The binder covers a patch of bacterial quercetin 2,3-dioxygenase where loops run alongside several strands. The surface is chemically mixed, with aromatic rings and methionines lying among charged and polar side chains.

Target sequence: MIRIRKSQERGLGRESWLESRHTFSFHTYQDPQHMGFRQLRVINEDRVAAGGGFGMHEHRDMEIFSFVISGALEHQDNLGNREKIGAGELQMFSAGTGIRHSEYNPSEHEEVHFFQIWIFPERQGLSPRYEKKSFDLAKPGLQLIASRDASQGSAVLHQDVRAYYGHLPTGDKIDFSLAVGRHAWLQLVDGRLELNAELLESGDGAALSEEGSLKLAAREKARFLLFDLN

Starting minibinder sequence: MENKEVVEILKEKGLLDPDVEPEDVMVSLIDDKLNIQFVPLEPEDEDDEDILYFDVYLFEVKDGEVVLKDKYYEVEVP

This is the structural model for those sequences.
Amino acid sequence: MIRIRKSQERGLGRESWLESRHTFSFHTYQDPQHMGFRQLRVINEDRVAAGGGFGMHEHRDMEIFSFVISGALEHQDNLGNREKIGAGELQMFSAGTGIRHSEYNPSEHEEVHFFQIWIFPERQGLSPRYEKKSFDLAKPGLQLIASRDASQGSAVLHQDVRAYYGHLPTGDKIDFSLAVGRHAWLQLVDGRLELNAELLESGDGAALSEEGSLKLAAREKARFLLFDLN
Amino acid sequence: MENKEVVEILKEKGLLDPDVEPEDVMVSLIDDKLNIQFVPLEPEDEDDEDILYFDVYLFEVKDGEVVLKDKYYEVEVP
Repeated sequence: MIRIRKSQERGLGRESWLESRHTFSFHTYQDPQHMGFRQLRVINEDRVAAGGGFGMHEHRDMEIFSFVISGALEHQDNLGNREKIGAGELQMFSAGTGIRHSEYNPSEHEEVHFFQIWIFPERQGLSPRYEKKSFDLAKPGLQLIASRDASQGSAVLHQDVRAYYGHLPTGDKIDFSLAVGRHAWLQLVDGRLELNAELLESGDGAALSEEGSLKLAAREKARFLLFDLN
Repeated sequence: MENKEVVEILKEKGLLDPDVEPEDVMVSLIDDKLNIQFVPLEPEDEDDEDILYFDVYLFEVKDGEVVLKDKYYEVEVP
């Protein structure tokens, strides 16, 4: 079964410095039919104006990552980290027992475009941690960007979830096998992508359950996030 | 199943406070767990009214049993 989450049906968060699209209920956007999917709690697509950002705030017991599409994001936390994350880079943190951080666009000129993902941890009370990883957005195919075992140079994610970044040039195809009992979420960043018999357009998401595979065909050059979920 | 029905069942099982009203919560299913999210609490930092805090209760449903698995705050900014 495939359920489509249309881009235009996402929640909208807007400030003078922010445009955020909420796949699931978040902040002032609340829709009881869209609270999450499997281990996914948040999929936010954010555009933050130059100099804009999110002031110091805390998280607990959540696996949180940001993946930057264009521009840059600067993170600072109470563990002593201060990191700039540019295009193709991922920051991952386990909030665990508690972390406080801020996230700002360090540019004076350019917007940052990124995805923020929240995933329920495998257990509460993990030790807080932070890491940054870099990936090549131009490389065709699938790249594993986060996993439980850090395989293939992926960031560590403390849950039975594998996250991929995908880039399919126009006309390219991938057949991704999904093990029995697994679920998937595909988040199209941009382009036009066939997923099994469904056509996705920029910003569309799709939840998959009881599917043996994802058959992907790019009708227009497509960039996406793919989550293999428990 | 409607929010009202879920809330009443959980109250009857002693898993929610008897004073909880169905309209004050959102009920969902996440990772086979029953998610109960209350309306936003007061901001923890009174100088930053854009930070929202939510009480969240996660229940697991196994073999007809309902067990509270987690209770935590979600902290959400714009």

At the start, the binder's first strand lies against the target loop around Met35, while its fourth strand and tail reach target His27, Arg41 and Trp118. Each mutant is made from, and compared with, the best design so far, called the reference. All structures and changes in binding are predicted by computation rather than measured.

## Mutant 1: positions 30 and 71

No effect on affinity is expected from Ile30Ser with Lys71Ser. In the first strand, serine gives up isoleucine's packing against target Met35 and Phe120. In the fourth, Ser71 makes a backbone hydrogen bond to target Gln124, which lysine only grazed, while binder Asp70 loses contact with that glutamine. Gains and losses may cancel, and the reference stays.

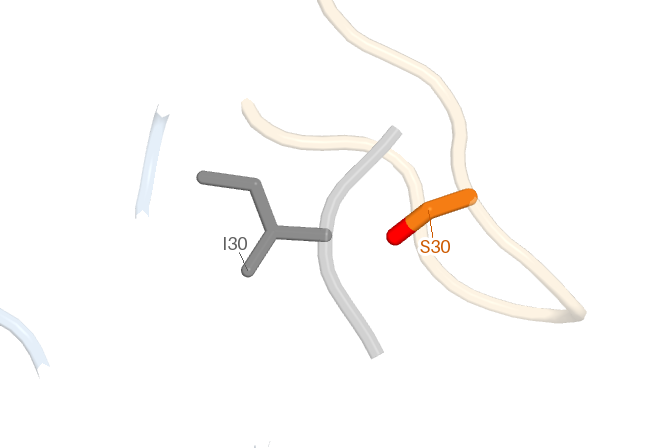
Ile30Ser, with the old binder laid onto the new pose and no target residue near enough to draw; close-ups show old side chains in gray, new ones in orange and target residues in blue. Throughout, dashed lines are the polar contacts of just the one model drawn; the discussion ignores those that don't recur across predictions.

## Mutant 2: positions 70 and 76

The Asp70Ser, Glu76Gln variant is predicted to engage the target more strongly than the reference does, and replaces it. Both substitutions remove negative charge from the fourth strand. Gln76 loses the salt bridge to target Arg41 but, being shaped like glutamate, still fits against target Phe26, His27 and Trp118 and hydrogen-bonds to the His27 backbone. Ser70 only brushes target Gln124, while binder Tyr72 settles against that residue and binder Tyr73 against target Arg60. Neither substitution can be credited alone.

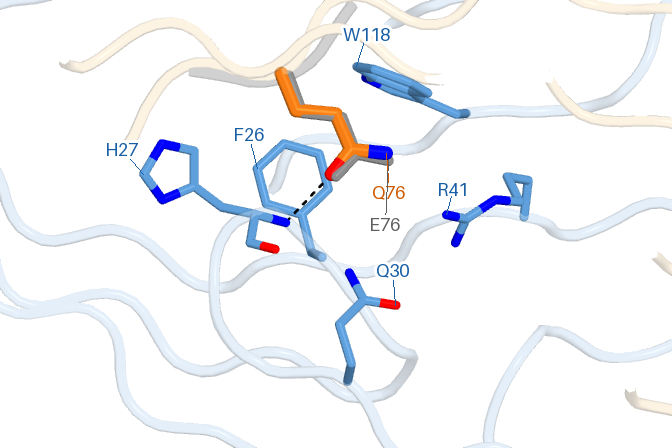
Glu76Gln with target Phe26, His27, Gln30, Arg41 and Trp118.

## Mutant 3: position 74

In mutant Glu74Arg, predicted binding is diminished. The fourth-strand glutamate rests against target Trp118 and forms a salt bridge with target Arg41. Arginine finds no lasting contact, and the binder sits differently, plausibly because attraction to Arg41 has become repulsion. Glu74 stays.

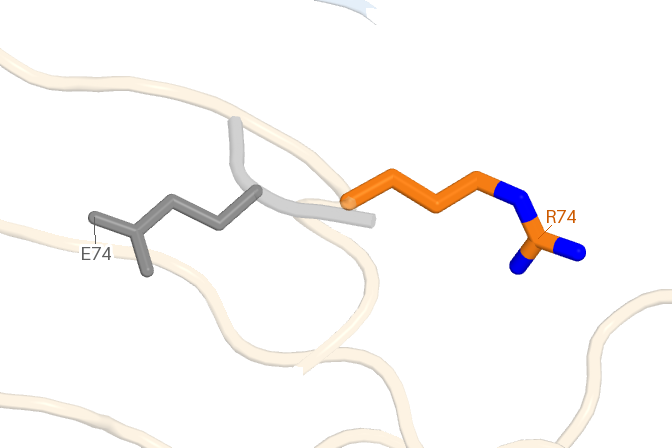
Glu74Arg, with the old binder laid onto the new pose and no target residue near enough to draw.

## Mutant 4: position 78

The expected effect of Pro78Leu on affinity is strongly detrimental. The terminal proline lies against target Glu15 and His27, whereas the leucine variant cannot be placed reliably on the target. Proline's compact, rigid ring may help hold the tail in position, and it is retained.

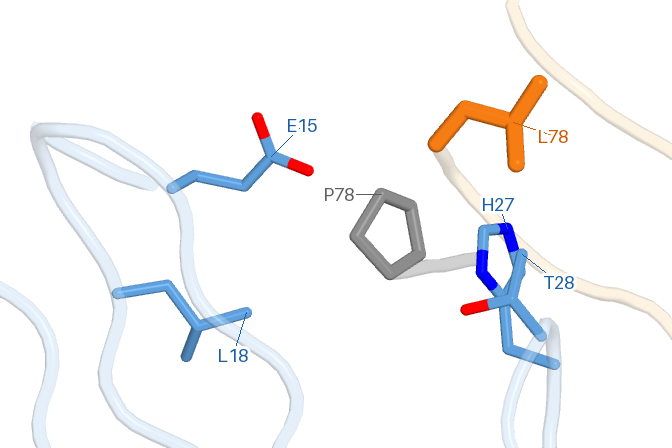
Pro78Leu laid onto the earlier design's pose, with target Glu15, Leu18, His27 and Thr28.

## Mutant 5: positions 51 and 76

The Ile51Thr, Gln76Ile variant is modelled as engaging the target far less strongly than the reference, and is dropped. Its placement is uncertain, so only the old contacts offer clues. Binder Ile51, in a loop, hardly reaches target Met56 and His57, whereas Gln76 both packs and hydrogen-bonds. Isoleucine's branched, nonpolar side chain cannot make that bond to target His27, so Gln76Ile is the likelier cause, though it is not isolated.

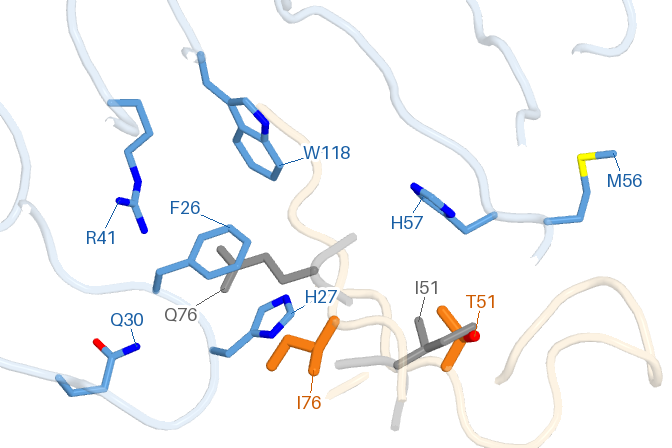
Gln76Ile and Ile51Thr with target Phe26, His27, Arg41, Met56, His57 and Trp118.

## Mutant 6: positions 76 and 77

With Gln76Glu and Val77Pro, computed binding is greatly diminished, and the reference stands. Glu76 restores the salt bridge to target Arg41, and Pro77 covers target Phe54 and His57 as valine does, so these contacts do not explain the drop. Elsewhere, binder Pro78 leaves target His27 and binder Ser28 leaves target Pro32. Consecutive prolines may force an unsuitable shape on the tail.

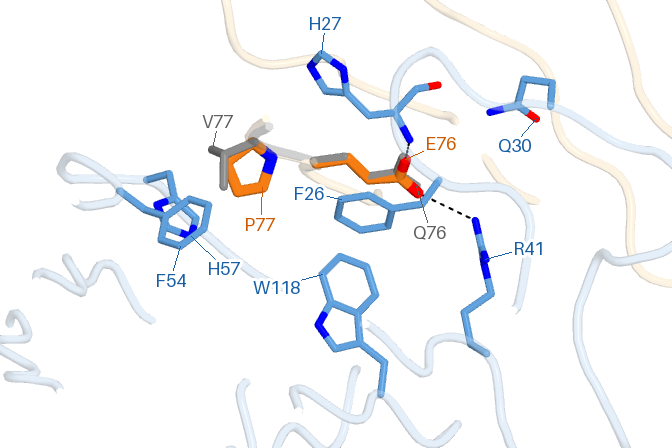
Gln76Glu and Val77Pro with target Phe26, His27, Arg41, Phe54, His57 and Trp118.

## Mutant 7: positions 28 and 78

Ser28Leu with Pro78Met has a detrimental effect on predicted affinity, and neither is kept. First-strand residue 28 shifts from target Pro32 to Met35, while binder Ile30 and Asp31 lose their holds on target Met35 and Arg38, respectively. Met78 keeps proline's partners and adds target Gly13. As with leucine at 78, lost rigidity could matter, but so could the rearrangement around the first strand.

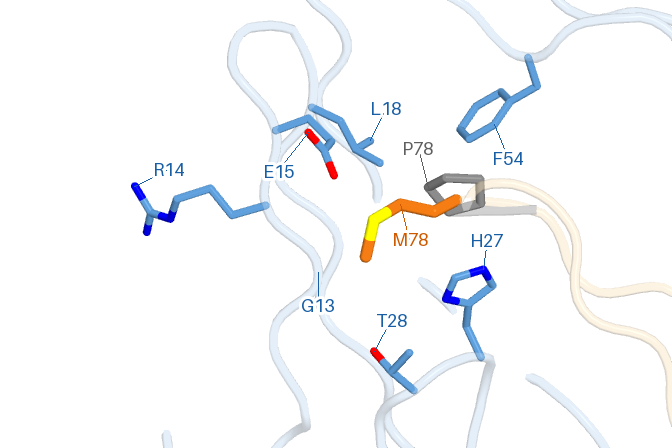
Pro78Met with target Gly13, Arg14, Glu15, Leu18, His27, Thr28 and Phe54.

## Mutant 8: positions 28 and 37

The Ser28Met, Gln37Ile variant is expected to engage the target about as strongly as the reference, which stays. Met28 trades target Pro32 for Met35, Gly36 and Phe120, a largely nonpolar patch suited to its long side chain. In the second strand, Ile37 loses glutamine's hydrogen bond to target Gln30. Added packing may offset lost polar contact.

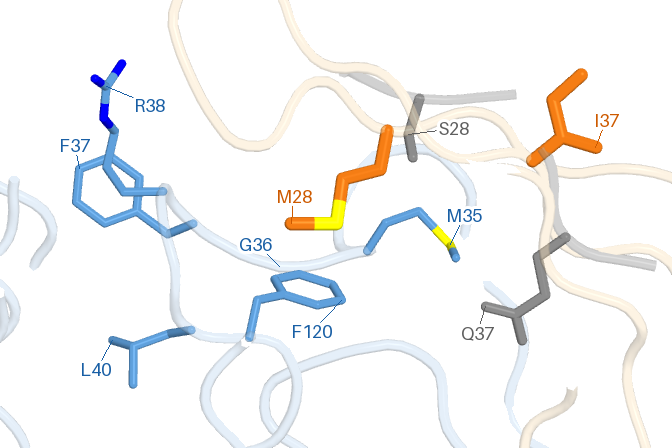
Ser28Met and Gln37Ile, with the old binder laid onto the new pose, near target Met35, Gly36, Phe37, Arg38, Leu40 and Phe120.

## Mutant 9: position 33

In mutant Lys33Ile, predicted binding is greatly enhanced, giving a new reference. The second-strand lysine has no stable partner, but isoleucine lies against target Arg38. Nearby, binder Asp32 gains a salt bridge to that arginine, and binder Asp31 leaves it to pair with target Arg3. Removing a positive charge probably suits this basic patch, while isoleucine offers a surface for arginine's aliphatic stem.

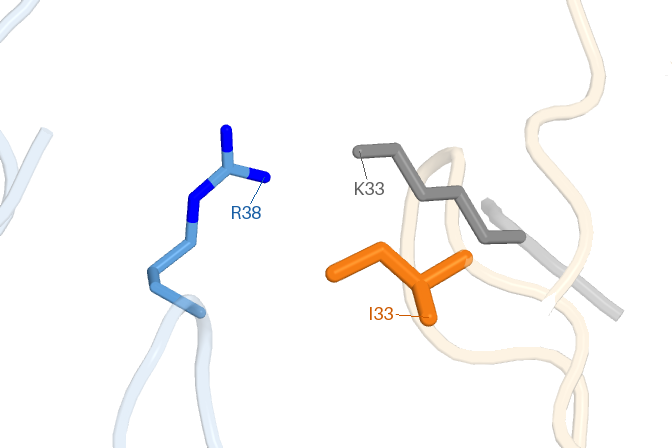
Lys33Ile with target Arg38.

## Mutant 10: position 76

Gln76Glu alone has no expected effect on affinity, so glutamine stays. Glutamate keeps the same packing and hydrogen bond and regains the salt bridge to target Arg41, without evident benefit. Although the background has changed, this points to Val77Pro as the problem in mutant 6 and cautions against crediting Glu76Gln for mutant 2.

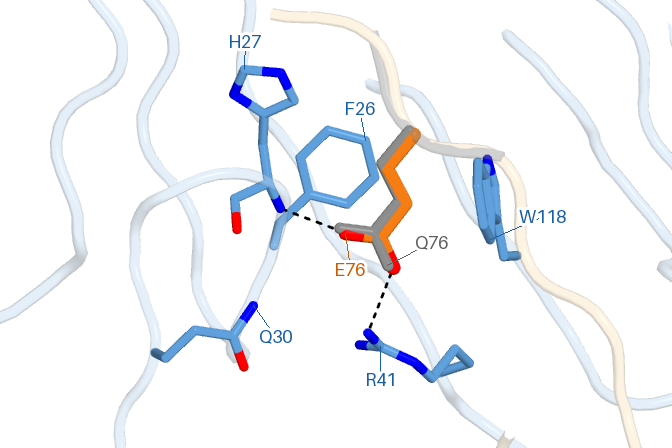
Gln76Glu with target Phe26, His27, Gln30, Arg41 and Trp118.

## Mutant 11: position 26

The Met26Ser variant is computed to engage the target about as strongly as the reference. The first-strand methionine spans target Gln30, Asp31, Pro32 and Met35, while the short serine holds none of them. That packing may contribute little, or a new hydrogen bond from binder Gln37 to target Arg41 may compensate. Met26 stays.

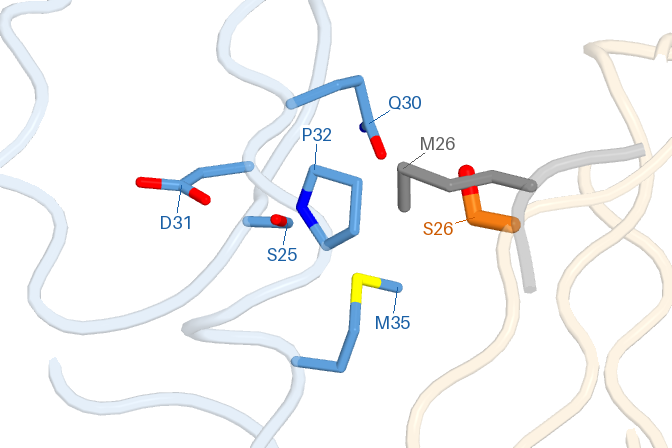
Met26Ser with target Ser25, Gln30, Asp31, Pro32 and Met35.

## Mutant 12: positions 37 and 77

With Gln37Ile and Val77Arg, modelled binding is preserved. Arg77 keeps valine's contacts with target Phe54 and His57, adding salt bridges to target Asp46 and Glu103 and a hydrogen bond to target Gln116. However, Ile37 lets go of target Gln30 and Met35, and binder Gln76 of target Trp118. The changes may balance, and neither substitution is carried forward.

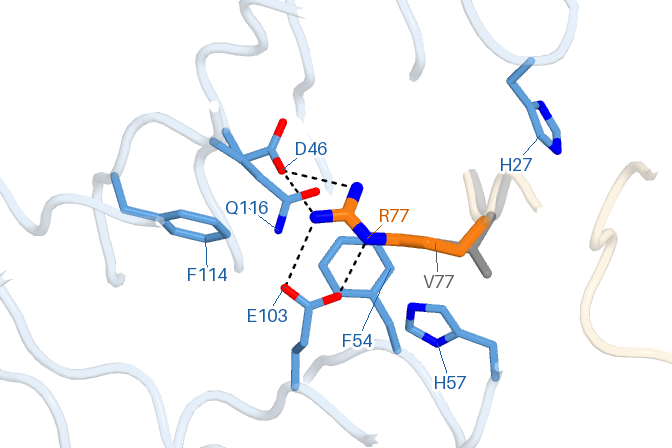
Val77Arg with target His27, Asp46, Phe54, His57, Glu103, Phe114 and Gln116.

## Mutant 13: position 26

No effect on affinity is predicted for Met26Leu, and the reference is unchanged. Of methionine's partners, leucine retains only target Met35, and binder Gln37 again bonds to target Arg41. A hydrophobic side chain here seems to offer no advantage over serine.

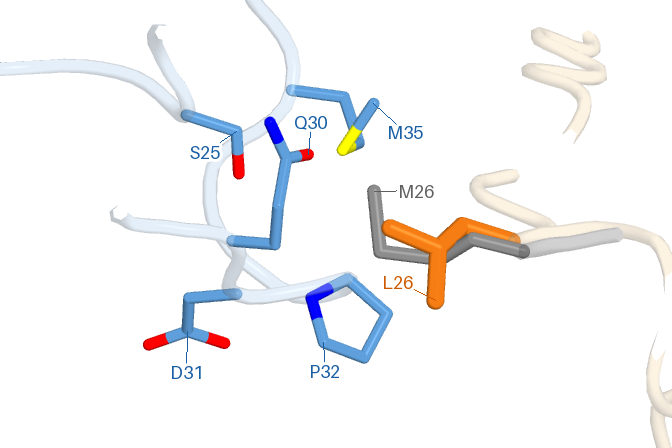
Met26Leu with target Ser25, Gln30, Asp31, Pro32 and Met35.

## Mutant 14: positions 54 and 75

The Phe54Leu, Val75Ile variant is predicted to bind about as strongly as the reference, and is not adopted. In the third strand, binder Phe54 only skims target His27 and Gln30, and leucine likewise skims target Arg41. Ile75 rests on target Glu58 as valine does. Both substitutions conserve nonpolar character, which may be why they matter little.

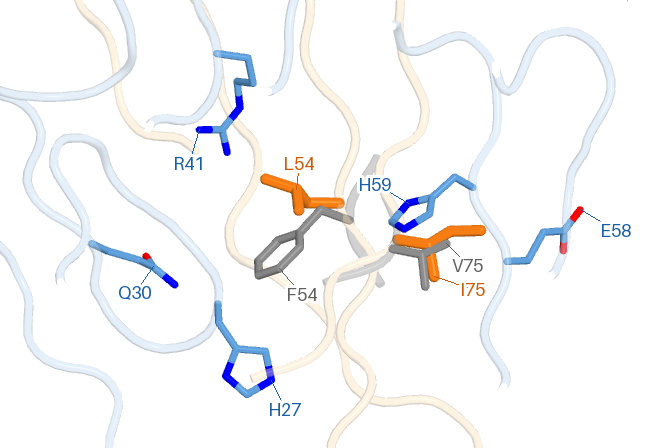
Val75Ile and Phe54Leu with target His27, Gln30, Arg41, Glu58 and His59.

## Mutant 15: position 26

In mutant Met26Val, expected binding is preserved, and the reference remains. The smaller valine reaches target Pro32 and Met35 but not Gln30 or Asp31, and the bond from binder Gln37 to target Arg41 appears again. Position 26 seems tolerant of both size and polarity.

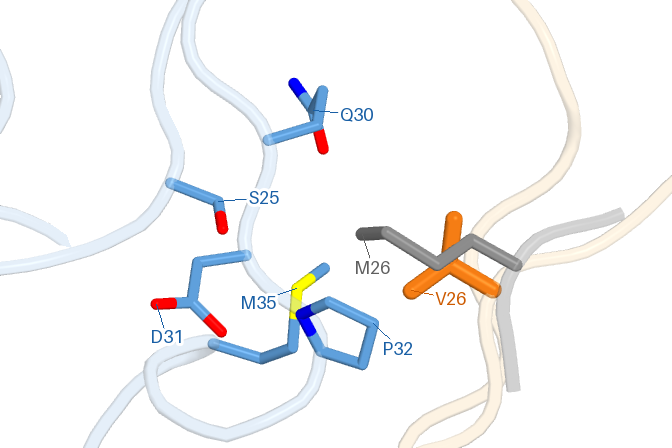
Met26Val with target Ser25, Gln30, Asp31, Pro32 and Met35.

## Mutant 16: position 54

The predicted effect of Phe54Gln on affinity is beneficial, and this mutant becomes the reference. Where phenylalanine makes glancing contact, glutamine hydrogen-bonds to target Gln30 and Arg41. Binder Asn35 and Gln37 also gain bonds to the backbone of target Met35, and binder Val56 meets target Phe120, although binder Ser28 releases target Pro32 and the salt bridge to target Arg3 is lost. An amide probably satisfies polar neighbors that neither phenylalanine nor leucine can.

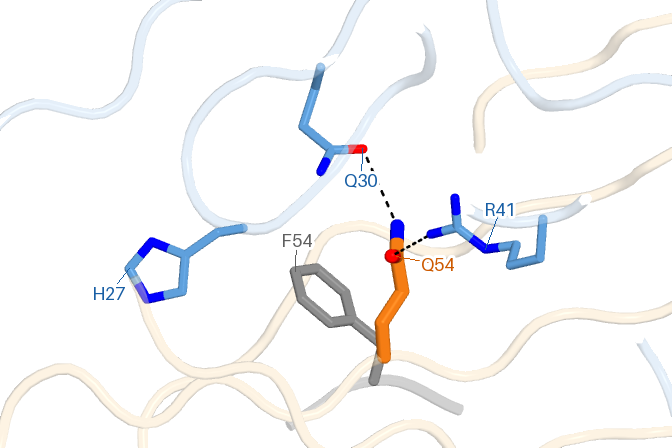
Phe54Gln with target His27, Gln30 and Arg41.

## Mutant 17: position 58

The Leu58Thr variant is expected to engage the target less strongly than the reference, so leucine stays. Both side chains touch target Phe120 from the third strand, but the smaller, more polar threonine may cover the ring less well. Binder Asn35 also loses its hold on target Met35, and binder Pro78 on target His27.

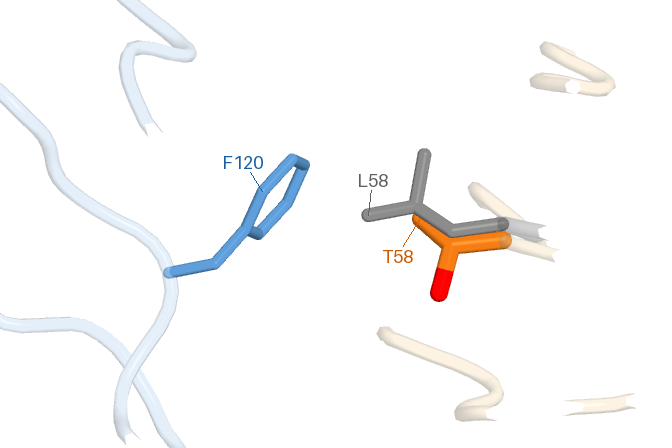
Leu58Thr with target Phe120.

## The best design and its lessons

Mutant 16 is the best overall, with predicted binding far stronger than that of the start. It carries Lys33Ile, Phe54Gln, Asp70Ser and Glu76Gln.

Final sequence: MENKEVVEILKEKGLLDPDVEPEDVMVSLIDDILNIQFVPLEPEDEDDEDILYQDVYLFEVKDGEVVLKSKYYEVQVP

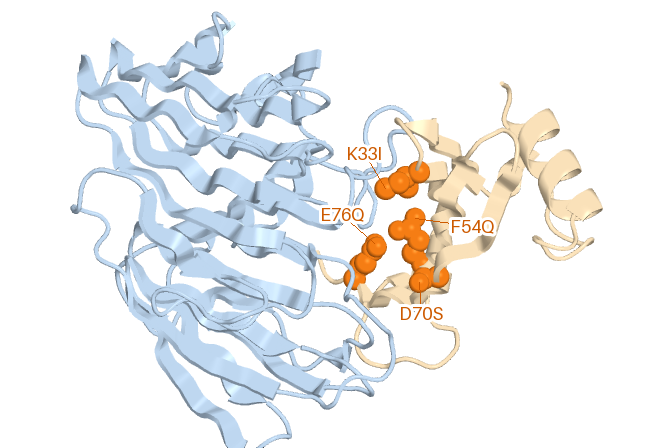
The whole final complex, with the target pale blue, the binder pale orange and side chains that differ from the start as orange spheres.

The predictions favor a binder with isoleucine at 33 against target Arg38, a hydrogen-bonding glutamine at 54 between target Gln30 and Arg41, and a hydrophobic leucine at 58 on target Phe120. Toward the tail, they favor an acid at 74 facing target Arg41, glutamine or glutamate at 76 to bond with the backbone of target His27, and proline at 78. Binder position 26 is permissive, and extra contacts alone do not guarantee a gain.

They disfavor positive charge at 33 or 74, threonine at 58 and replacement of the terminal proline. Isoleucine at 76 and proline at 77 also look best avoided, though that evidence comes from paired substitutions.